# Fitting an antibody to HPr

Our target is HPr from Clostridiaceae, a small phosphocarrier protein of bacterial sugar uptake. The site is a face of its beta sheet, with neighbouring loops and part of a helix.

The target sequence: MIRKEFVIRNELGLHSRAAALFVKTTNKFMSDIFIERQDEKVNAKSIMGIMALGISKNSKITIVIDGPDEMEAIKALEKVINEDLLNL

Our starting antibody Fv: VH: EVQLVESGGGLVQPGGSLRLSCAASGFTLNNDLVHWVRQAPGKGLEWVASIDVYKGTTSYADSVKGRFTISADTSKNTAYLQMNSLRAEDTAVYYCARKPFVTVTQPGINSGITYWGQGTLVTVSS VL: DIQMTQSPSSLSASVGDRVTITCRASQSIYYRLAWYQQKPGKAPKLLIYSASYLQSGVPSRFSGSRSGTDFTLTISSLQPEDFATYYCQQYDFFEYTWTFGQGTKVEIK

Predicted structure:
Amino acid sequence: MIRKEFVIRNELGLHSRAAALFVKTTNKFMSDIFIERQDEKVNAKSIMGIMALGISKNSKITIVIDGPDEMEAIKALEKVINEDLLNL
Amino acid sequence: EVQLVESGGGLVQPGGSLRLSCAASGFTLNNDLVHWVRQAPGKGLEWVASIDVYKGTTSYADSVKGRFTISADTSKNTAYLQMNSLRAEDTAVYYCARKPFVTVTQPGINSGITYWGQGTLVTVSS
Amino acid sequence: DIQMTQSPSSLSASVGDRVTITCRASQSIYYRLAWYQQKPGKAPKLLIYSASYLQSGVPSRFSGSRSGTDFTLTISSLQPEDFATYYCQQYDFFEYTWTFGQGTKVEIK
Repeated sequence: MIRKEFVIRNELGLHSRAAALFVKTTNKFMSDIFIERQDEKVNAKSIMGIMALGISKNSKITIVIDGPDEMEAIKALEKVINEDLLNL
Repeated sequence: EVQLVESGGGLVQPGGSLRLSCAASGFTLNNDLVHWVRQAPGKGLEWVASIDVYKGTTSYADSVKGRFTISADTSKNTAYLQMNSLRAEDTAVYYCARKPFVTVTQPGINSGITYWGQGTLVTVSS
Repeated sequence: DIQMTQSPSSLSASVGDRVTITCRASQSIYYRLAWYQQKPGKAPKLLIYSASYLQSGVPSRFSGSRSGTDFTLTISSLQPEDFATYYCQQYDFFEYTWTFGQGTKVEIK
């Protein structure tokens, strides 16, 4: 089970096309993937759940992953957050 | 070596209280789920309570809500189950179980293991 | 609350037999099901997680499968050390709650 903190650095945060790419990535994996933020916890595979969090540039989020492919999932999400979202 | 050791079980009268401890060694209890699971003599496993040690959030089985409190003290590397208003049906062996969260692991690190203690017996009898 | 209905409650089998134990969830739980083995006087031991994934160090004669809300543990060729009680366990990821099935005692015939 993985819990890792990220800072969102792209201009859109997790909105519009950035949210779509993020959710496309999370949906590749069998593992459960959640974003935790203070008292909120949302399914990171749900576009509606992600958009409802209002995640903007410079937001801190915690991603929690549990499942048989969790190591592959965290590596993919590190790349999305730190590279792919910045190149949109 | 990772170990969990339960203690604090014993004989208590109905309506009494006990505090169970789950002492961790070989690791630091700071970013973990801890669960209490009980087993009445000759019966099946029953989940009792859980704590996210990092967030401090807790969950309870309906059978113990309002009577039991799970907690953790990271400075003592120990989780607790405070049991109040004990009933005969609370008689069981109580196990603690731990599943760590990891940030990122290198190859050869096993992040999926749940650790179990040996159990401590609680007997609630007149 | 999610209920786990496990069957049979007991079975008798011989060494070398194929054993099948089933567990039904009262609602969809995705793949969030584990199988445990417990021997008398011992803590439970994890066999299968995420419905079908074998825990490290567990013999390959153990397997798990899912069909909707029905879950199956199979022992392909029963060994003397496999006489134990088996539990399915649902785990929730939002509140980290657990629910065990009633258990299946596997006895020697």

Every complex here is a model, and every binding outcome is predicted rather than measured. H: and L: mark the antibody's heavy and light chains, target residues have no prefix, and numbering is sequential along each chain. Each round mutates the incumbent, our best design so far.

## The sheet and its flanking loops

We begin with H:D52E and H:K55S. The aspartate forms a salt bridge with R3, close to the like-charged E36, and the lysine hydrogen-bonds to the Q38 backbone. On this prediction, the pair would make binding much weaker. The model cannot place the variant reliably. A longer acid may fit poorly between R3 and E36, though losing the lysine could also matter.

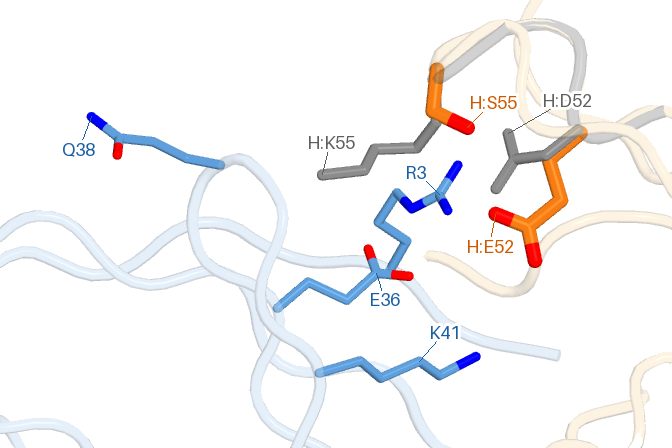
H:D52E and H:K55S near R3, E36 and Q38, overlaid on the earlier pose, with old side chains gray, new ones orange and target residues blue. Each close-up shows one of several predicted models, with close polar atoms joined by dashes; the discussion ignores those that don't recur across predictions.

Round two tries H:P100I and L:F94L. The proline grazes M1, and the phenylalanine rests against K41. The pair is predicted to impair binding. Isoleucine still only grazes M1, leucine lies against F34 instead of K41, and L:Y30 gains a hydrogen bond to K45. These shifts offer no clear explanation.

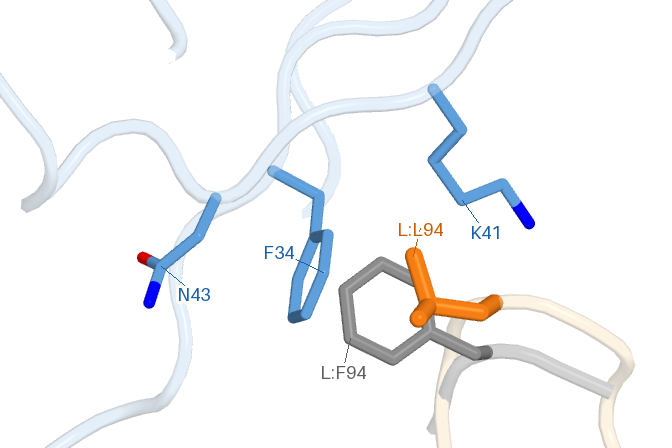
L:F94L beside F34, K41 and N43.

Next come L:S50W and L:F93L. The serine touches P68, while the phenylalanine covers D32, F34 and V64 through D66. This binder is a stronger predicted hit and becomes the incumbent. Tryptophan spreads over S31, D32, D66, G67 and P68. Leucine keeps D32, F34 and D66, and its backbone hydrogen-bonds to K41. The broad indole ring plausibly outweighs contacts lost by L:Y49 and L:Y53, but we cannot separate the two mutations.

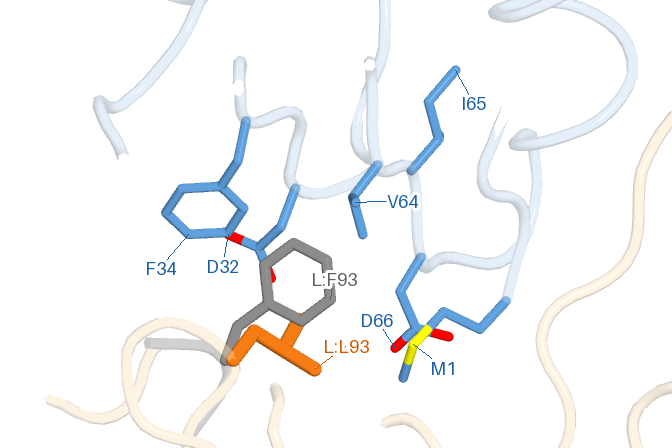
L:F93L among D32, F34, V64 and D66.

## The first strand and the nearby helix

Round four pairs H:D52W, at the R3 salt bridge, with H:V102F. The valine touches I2 and makes backbone hydrogen bonds with M1 and R3, like an extra strand. In terms of predicted binding, this is a large step backward. No dependable pose emerges. The charge pairing is necessarily gone, and either ring might crowd the strand.

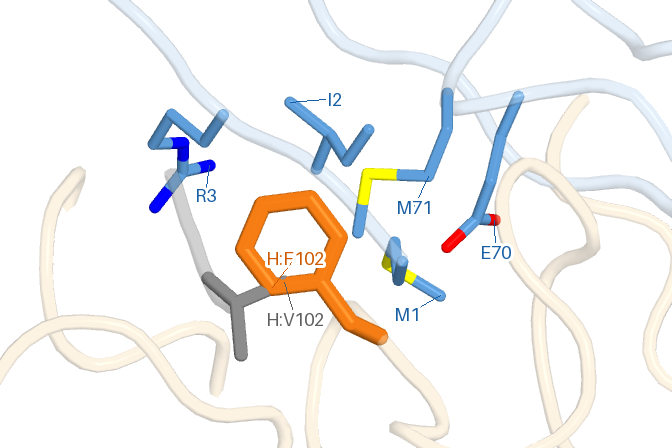
H:V102F near M1, I2 and R3, overlaid on the earlier pose.

Now we try H:D52Y, again replacing R3's partner, with L:Y30F, whose tyrosine hydrogen-bonds to the M30 backbone. On this prediction, binding would be far weaker. H:Y52 leans on E36 and hydrogen-bonds to it, while L:F30 only skims M30 and D32. The new bond apparently cannot repay the lost polar contacts.

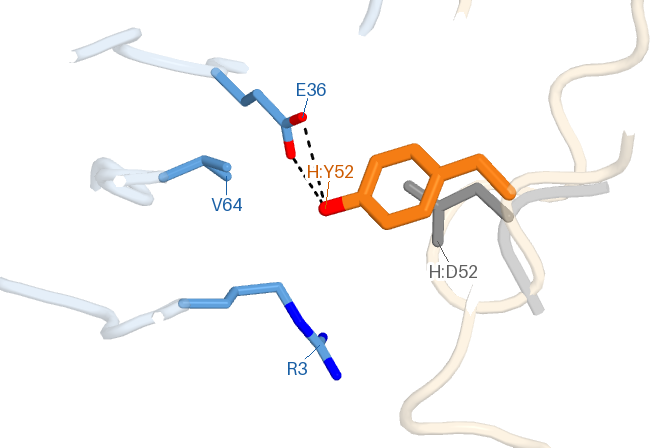
H:D52Y with R3, E36 and V64.

Round six makes H:T105P and H:T114V in CDR-H3, where neither threonine steadily touches the target. The pair is predicted to improve binding, and we carry both forward. Proline settles against M71 and I74 on the helix, while valine stays out of contact. H:L33 leaves M1, and H:K99 loses its salt bridge to D66. The new hydrophobic contact may explain the gain, though either mutation could also shape the loop.

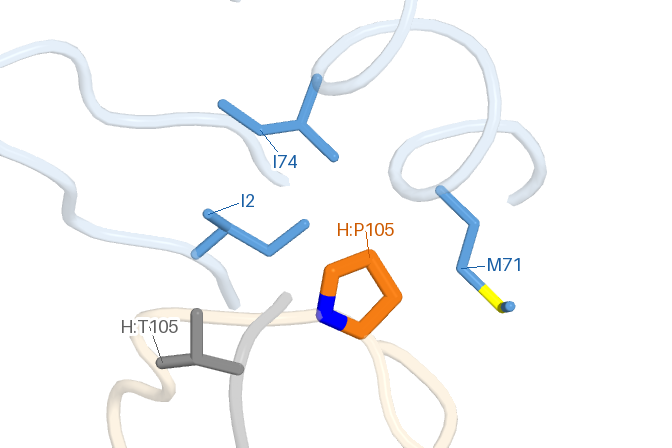
H:T105P near I2, M71 and I74, with the old binder overlaid on the new pose.

## The edge around E36 and K41

H:D52Y returns at the R3 salt bridge, now with L:Y96N, replacing a tyrosine that hydrogen-bonds to K41. The variant is predicted to be a much weaker hit than the incumbent. H:Y52 touches R3 and hydrogen-bonds to E36, while asparagine hardly reaches K41. This suggests that touching R3 is no substitute for balancing its charge.

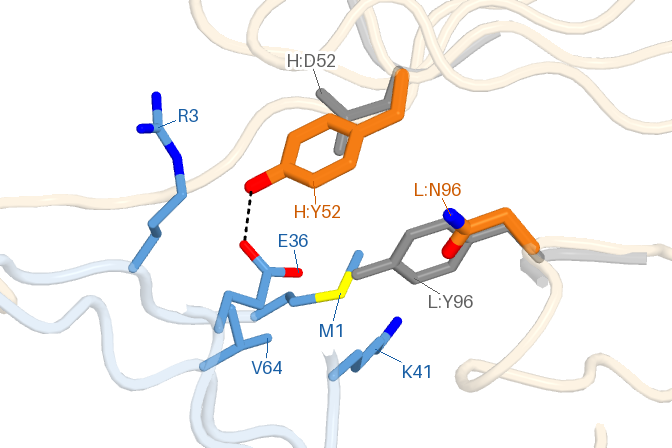
H:D52Y and L:Y96N with R3, E36 and K41.

Round eight tries L:L93F and L:F94R. The leucine contacts D32, F34 and D66, and the phenylalanine contacts F34 and K41. In terms of predicted binding, this is neither a gain nor a loss, so the incumbent stays. Both new residues touch F34, and both retain backbone hydrogen bonds to K41. Those bonds need no particular side chain, which may explain the tolerance, as may new bonds from H:S111 to D66 and G67.

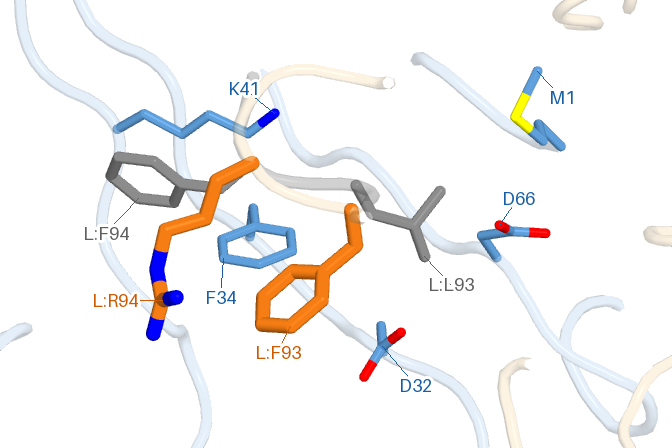
L:L93F and L:F94R beside D32, F34, K41 and D66.

Then we have H:K55W and L:Y96L. The lysine now forms a salt bridge with E36, and the tyrosine hydrogen-bonds to K41. On this prediction, the pair would make binding stronger, giving us a new incumbent. Tryptophan hydrogen-bonds to E36 and lies across E36, R37 and Q38, while leucine has no lasting contact. H:L33 regains M1, H:F101 reaches I2, and H:S111 bonds to D66. Indole offers both a donor and a broad surface, a plausible advantage, although its contribution is not isolated.

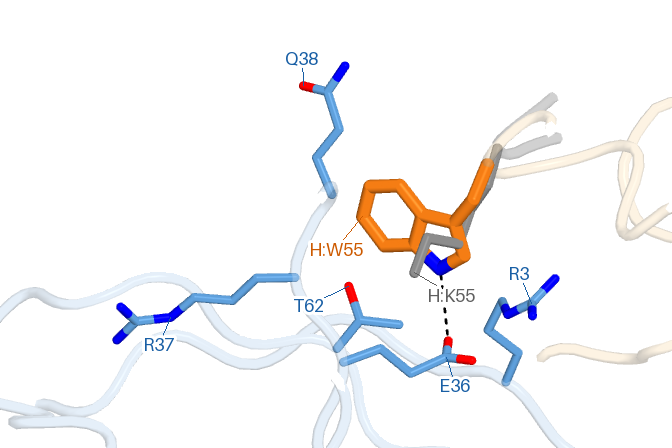
H:K55W beside E36, R37 and Q38.

## The M30 and P68 loops and the heavy-chain contacts

Round ten combines L:W50S with L:Y91F. The tryptophan spans M30 through D32 and D66 through P68, while the tyrosine just brushes D66. The pair is expected to impair binding severely. The model finds no trustworthy arrangement. Losing the ring's coverage seems a likely cause, but the starting design managed with serine, so the missing L:Y91 hydroxyl may matter too.

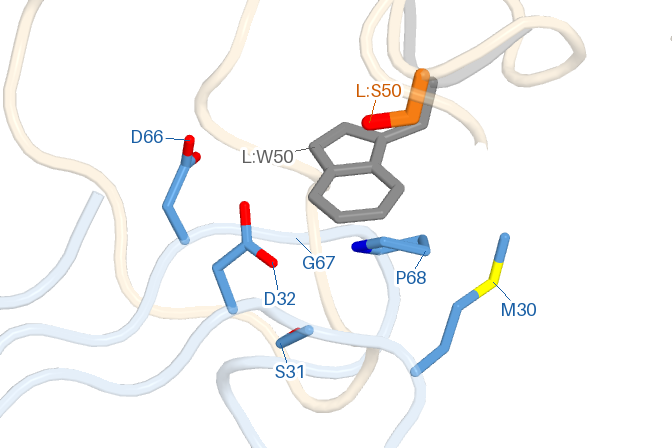
L:W50S near M30, D32, D66 and P68, overlaid on the earlier pose.

Next are H:I109Y and L:Y53D. The isoleucine lightly touches E70, and the tyrosine lies against M30 and P68. This binder is a far weaker predicted hit, and its placement is uncertain. Aspartate would be a poor partner for those nonpolar residues, and the added tyrosine may not fit.

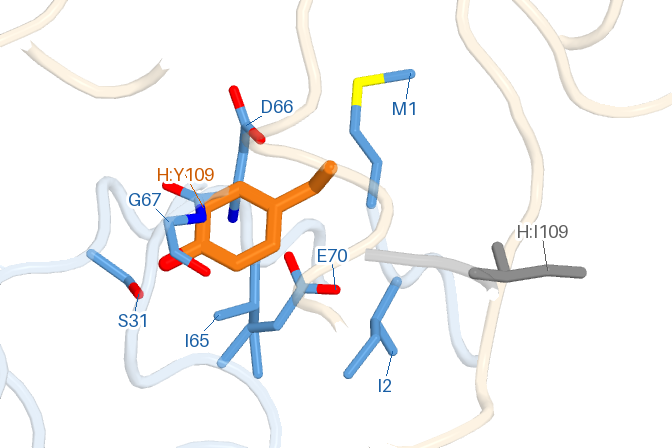
H:I109Y near D66, G67 and E70, overlaid on the earlier pose.

Round twelve takes H:D52N at the R3 salt bridge and L:W50V where tryptophan spans both loops. In terms of predicted binding, we take a long step backward. With no reliable pose, we can only infer that losing the charge, the ring or both is costly.

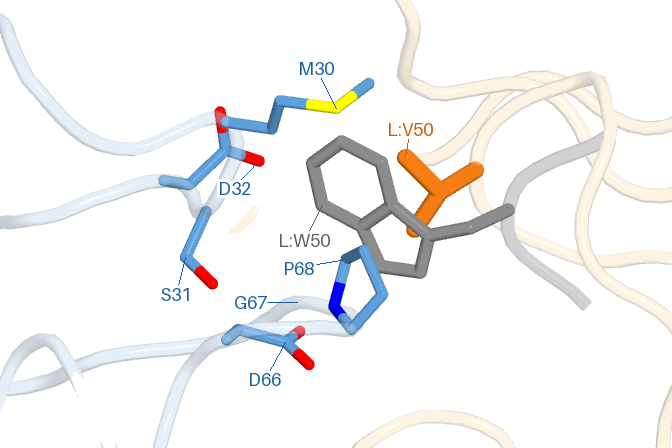
L:W50V near M30, D32, D66 and P68.

Now consider H:T103S and L:Y53R. The threonine skims I2, R3 and K4, and the tyrosine covers M30 and P68. On this prediction, binding would be much weaker. Again the pose is unresolved. Both charges tried at L:53 accompany heavy losses, hinting at a nonpolar preference, though each came with another mutation.

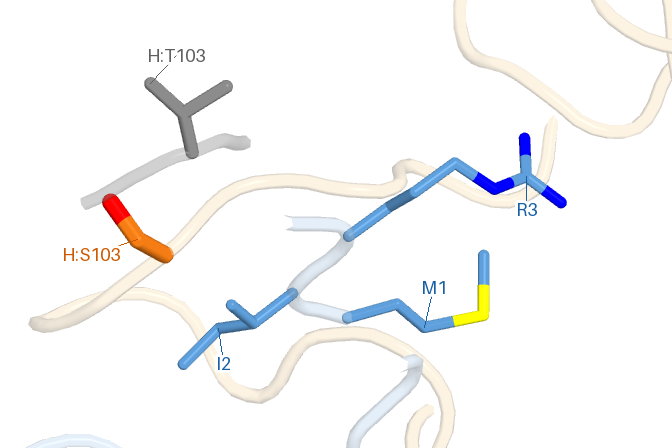
H:T103S near M1, I2 and R3, overlaid on the earlier pose.

Round fourteen pairs H:D52N, at R3, with L:Y53F, at M30 and P68. This is predicted to impair binding greatly. Phenylalanine keeps both contacts, but asparagine loses the salt bridge and merely grazes E36, and H:S111 loses its bond to D66. Asparagine is nearly aspartate's shape, so suspicion falls on the missing charge.

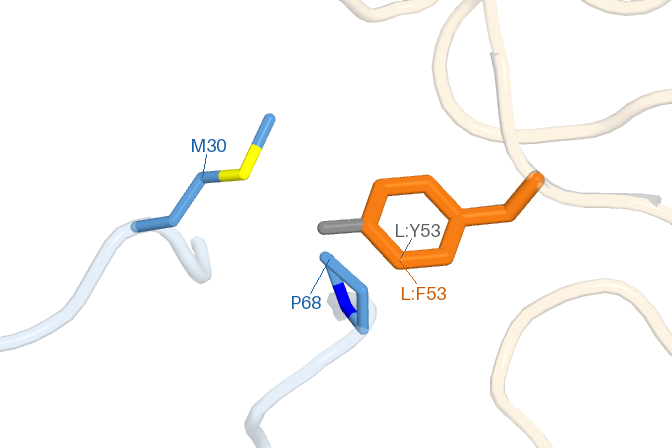
L:Y53F with M30 and P68.

We try L:Y53F at the same patch with H:P100V, whose proline brushes M1. The result is a predicted hit comparable to the incumbent, which stays. Phenylalanine again covers M30 and P68, and valine makes a backbone hydrogen bond with M1. The tyrosine hydroxyl looks dispensable, which points to H:D52N as the previous round's problem.

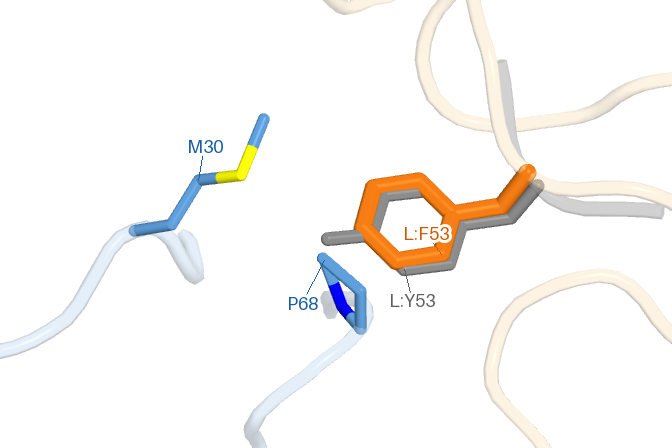
L:Y53F beside M30 and P68.

Round sixteen makes L:Y30I and L:R32W in CDR-L1. The tyrosine hydrogen-bonds to the M30 backbone, and the arginine forms a salt bridge with D32. In terms of predicted binding, this is a major step backward. No credible pose appears, perhaps because neither replacement can reproduce the original polar contact.

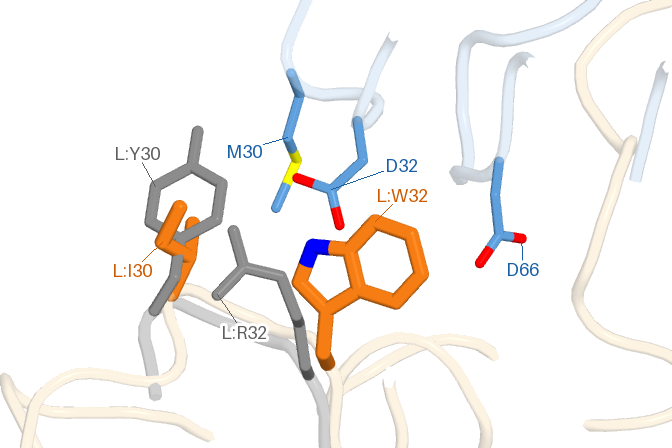
L:Y30I and L:R32W near M30, D32 and D66, overlaid on the earlier pose.

## Across the strands

Here we test H:W55Y and H:F101K. The tryptophan covers E36 through Q38, and the phenylalanine sits against M1, I2, R3 and V64. On this prediction, the pair would make binding far weaker. Tyrosine touches only E36, without the hydrogen bond. Lysine puts a positive charge beside R3, which loses its bonds to H:N31 and H:D52. Repulsion and reduced coverage could both contribute.

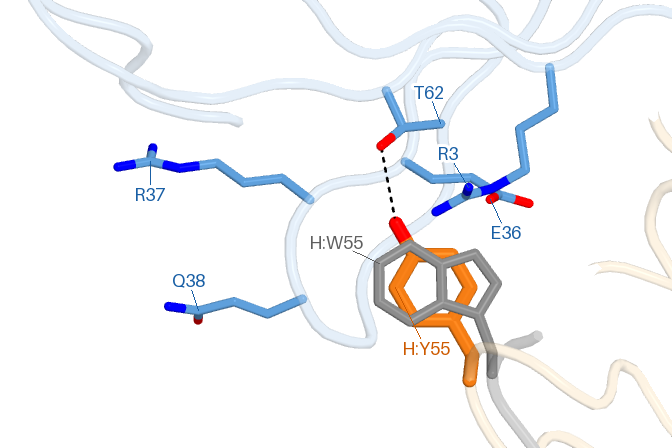
H:W55Y with E36, R37 and Q38.

## What this surface asks for

The best design comes from round nine and carries H:K55W, H:T105P, H:T114V, L:S50W, L:F93L and L:Y96L. It has a confidently modelled interface and is predicted to bind far better than the start.

Its sequence: VH: EVQLVESGGGLVQPGGSLRLSCAASGFTLNNDLVHWVRQAPGKGLEWVASIDVYWGTTSYADSVKGRFTISADTSKNTAYLQMNSLRAEDTAVYYCARKPFVTVPQPGINSGIVYWGQGTLVTVSS VL: DIQMTQSPSSLSASVGDRVTITCRASQSIYYRLAWYQQKPGKAPKLLIYWASYLQSGVPSRFSGSRSGTDFTLTISSLQPEDFATYYCQQYDLFELTWTFGQGTKVEIK

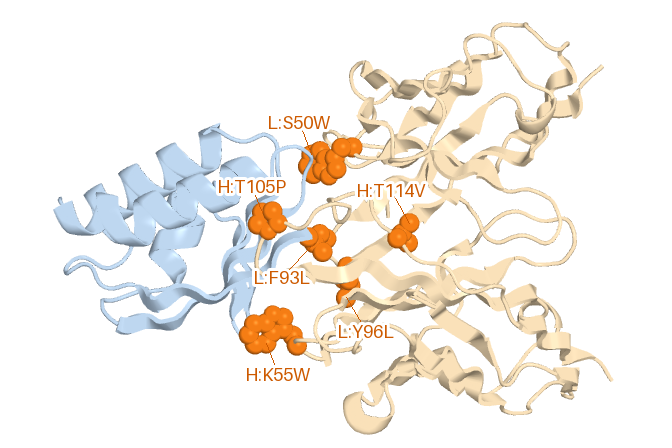
The final complex, with the target pale blue, the binder pale orange and side chains that differ from the start as orange spheres.

The predictions favor an interface built around R3, with aspartate at H:52, an uncharged ring at H:101, and the H:V102 backbone paired with the first strand. They favor tryptophan at H:55 over E36 through Q38, and at L:50 across the two loops. Proline at H:105 appears to suit M71 and I74, while L:53 accepts tyrosine or phenylalanine against M30 and P68. L:30 and L:32 seem best left as the tyrosine and arginine that engage M30 and D32. L:93 and L:94 allow some variation while their backbones hold K41.

Since mutations came in pairs, these preferences remain inferences. The predictions argue against replacing H:D52, even conservatively, against shrinking either tryptophan, and against charges at L:53 or a positive side chain at H:101.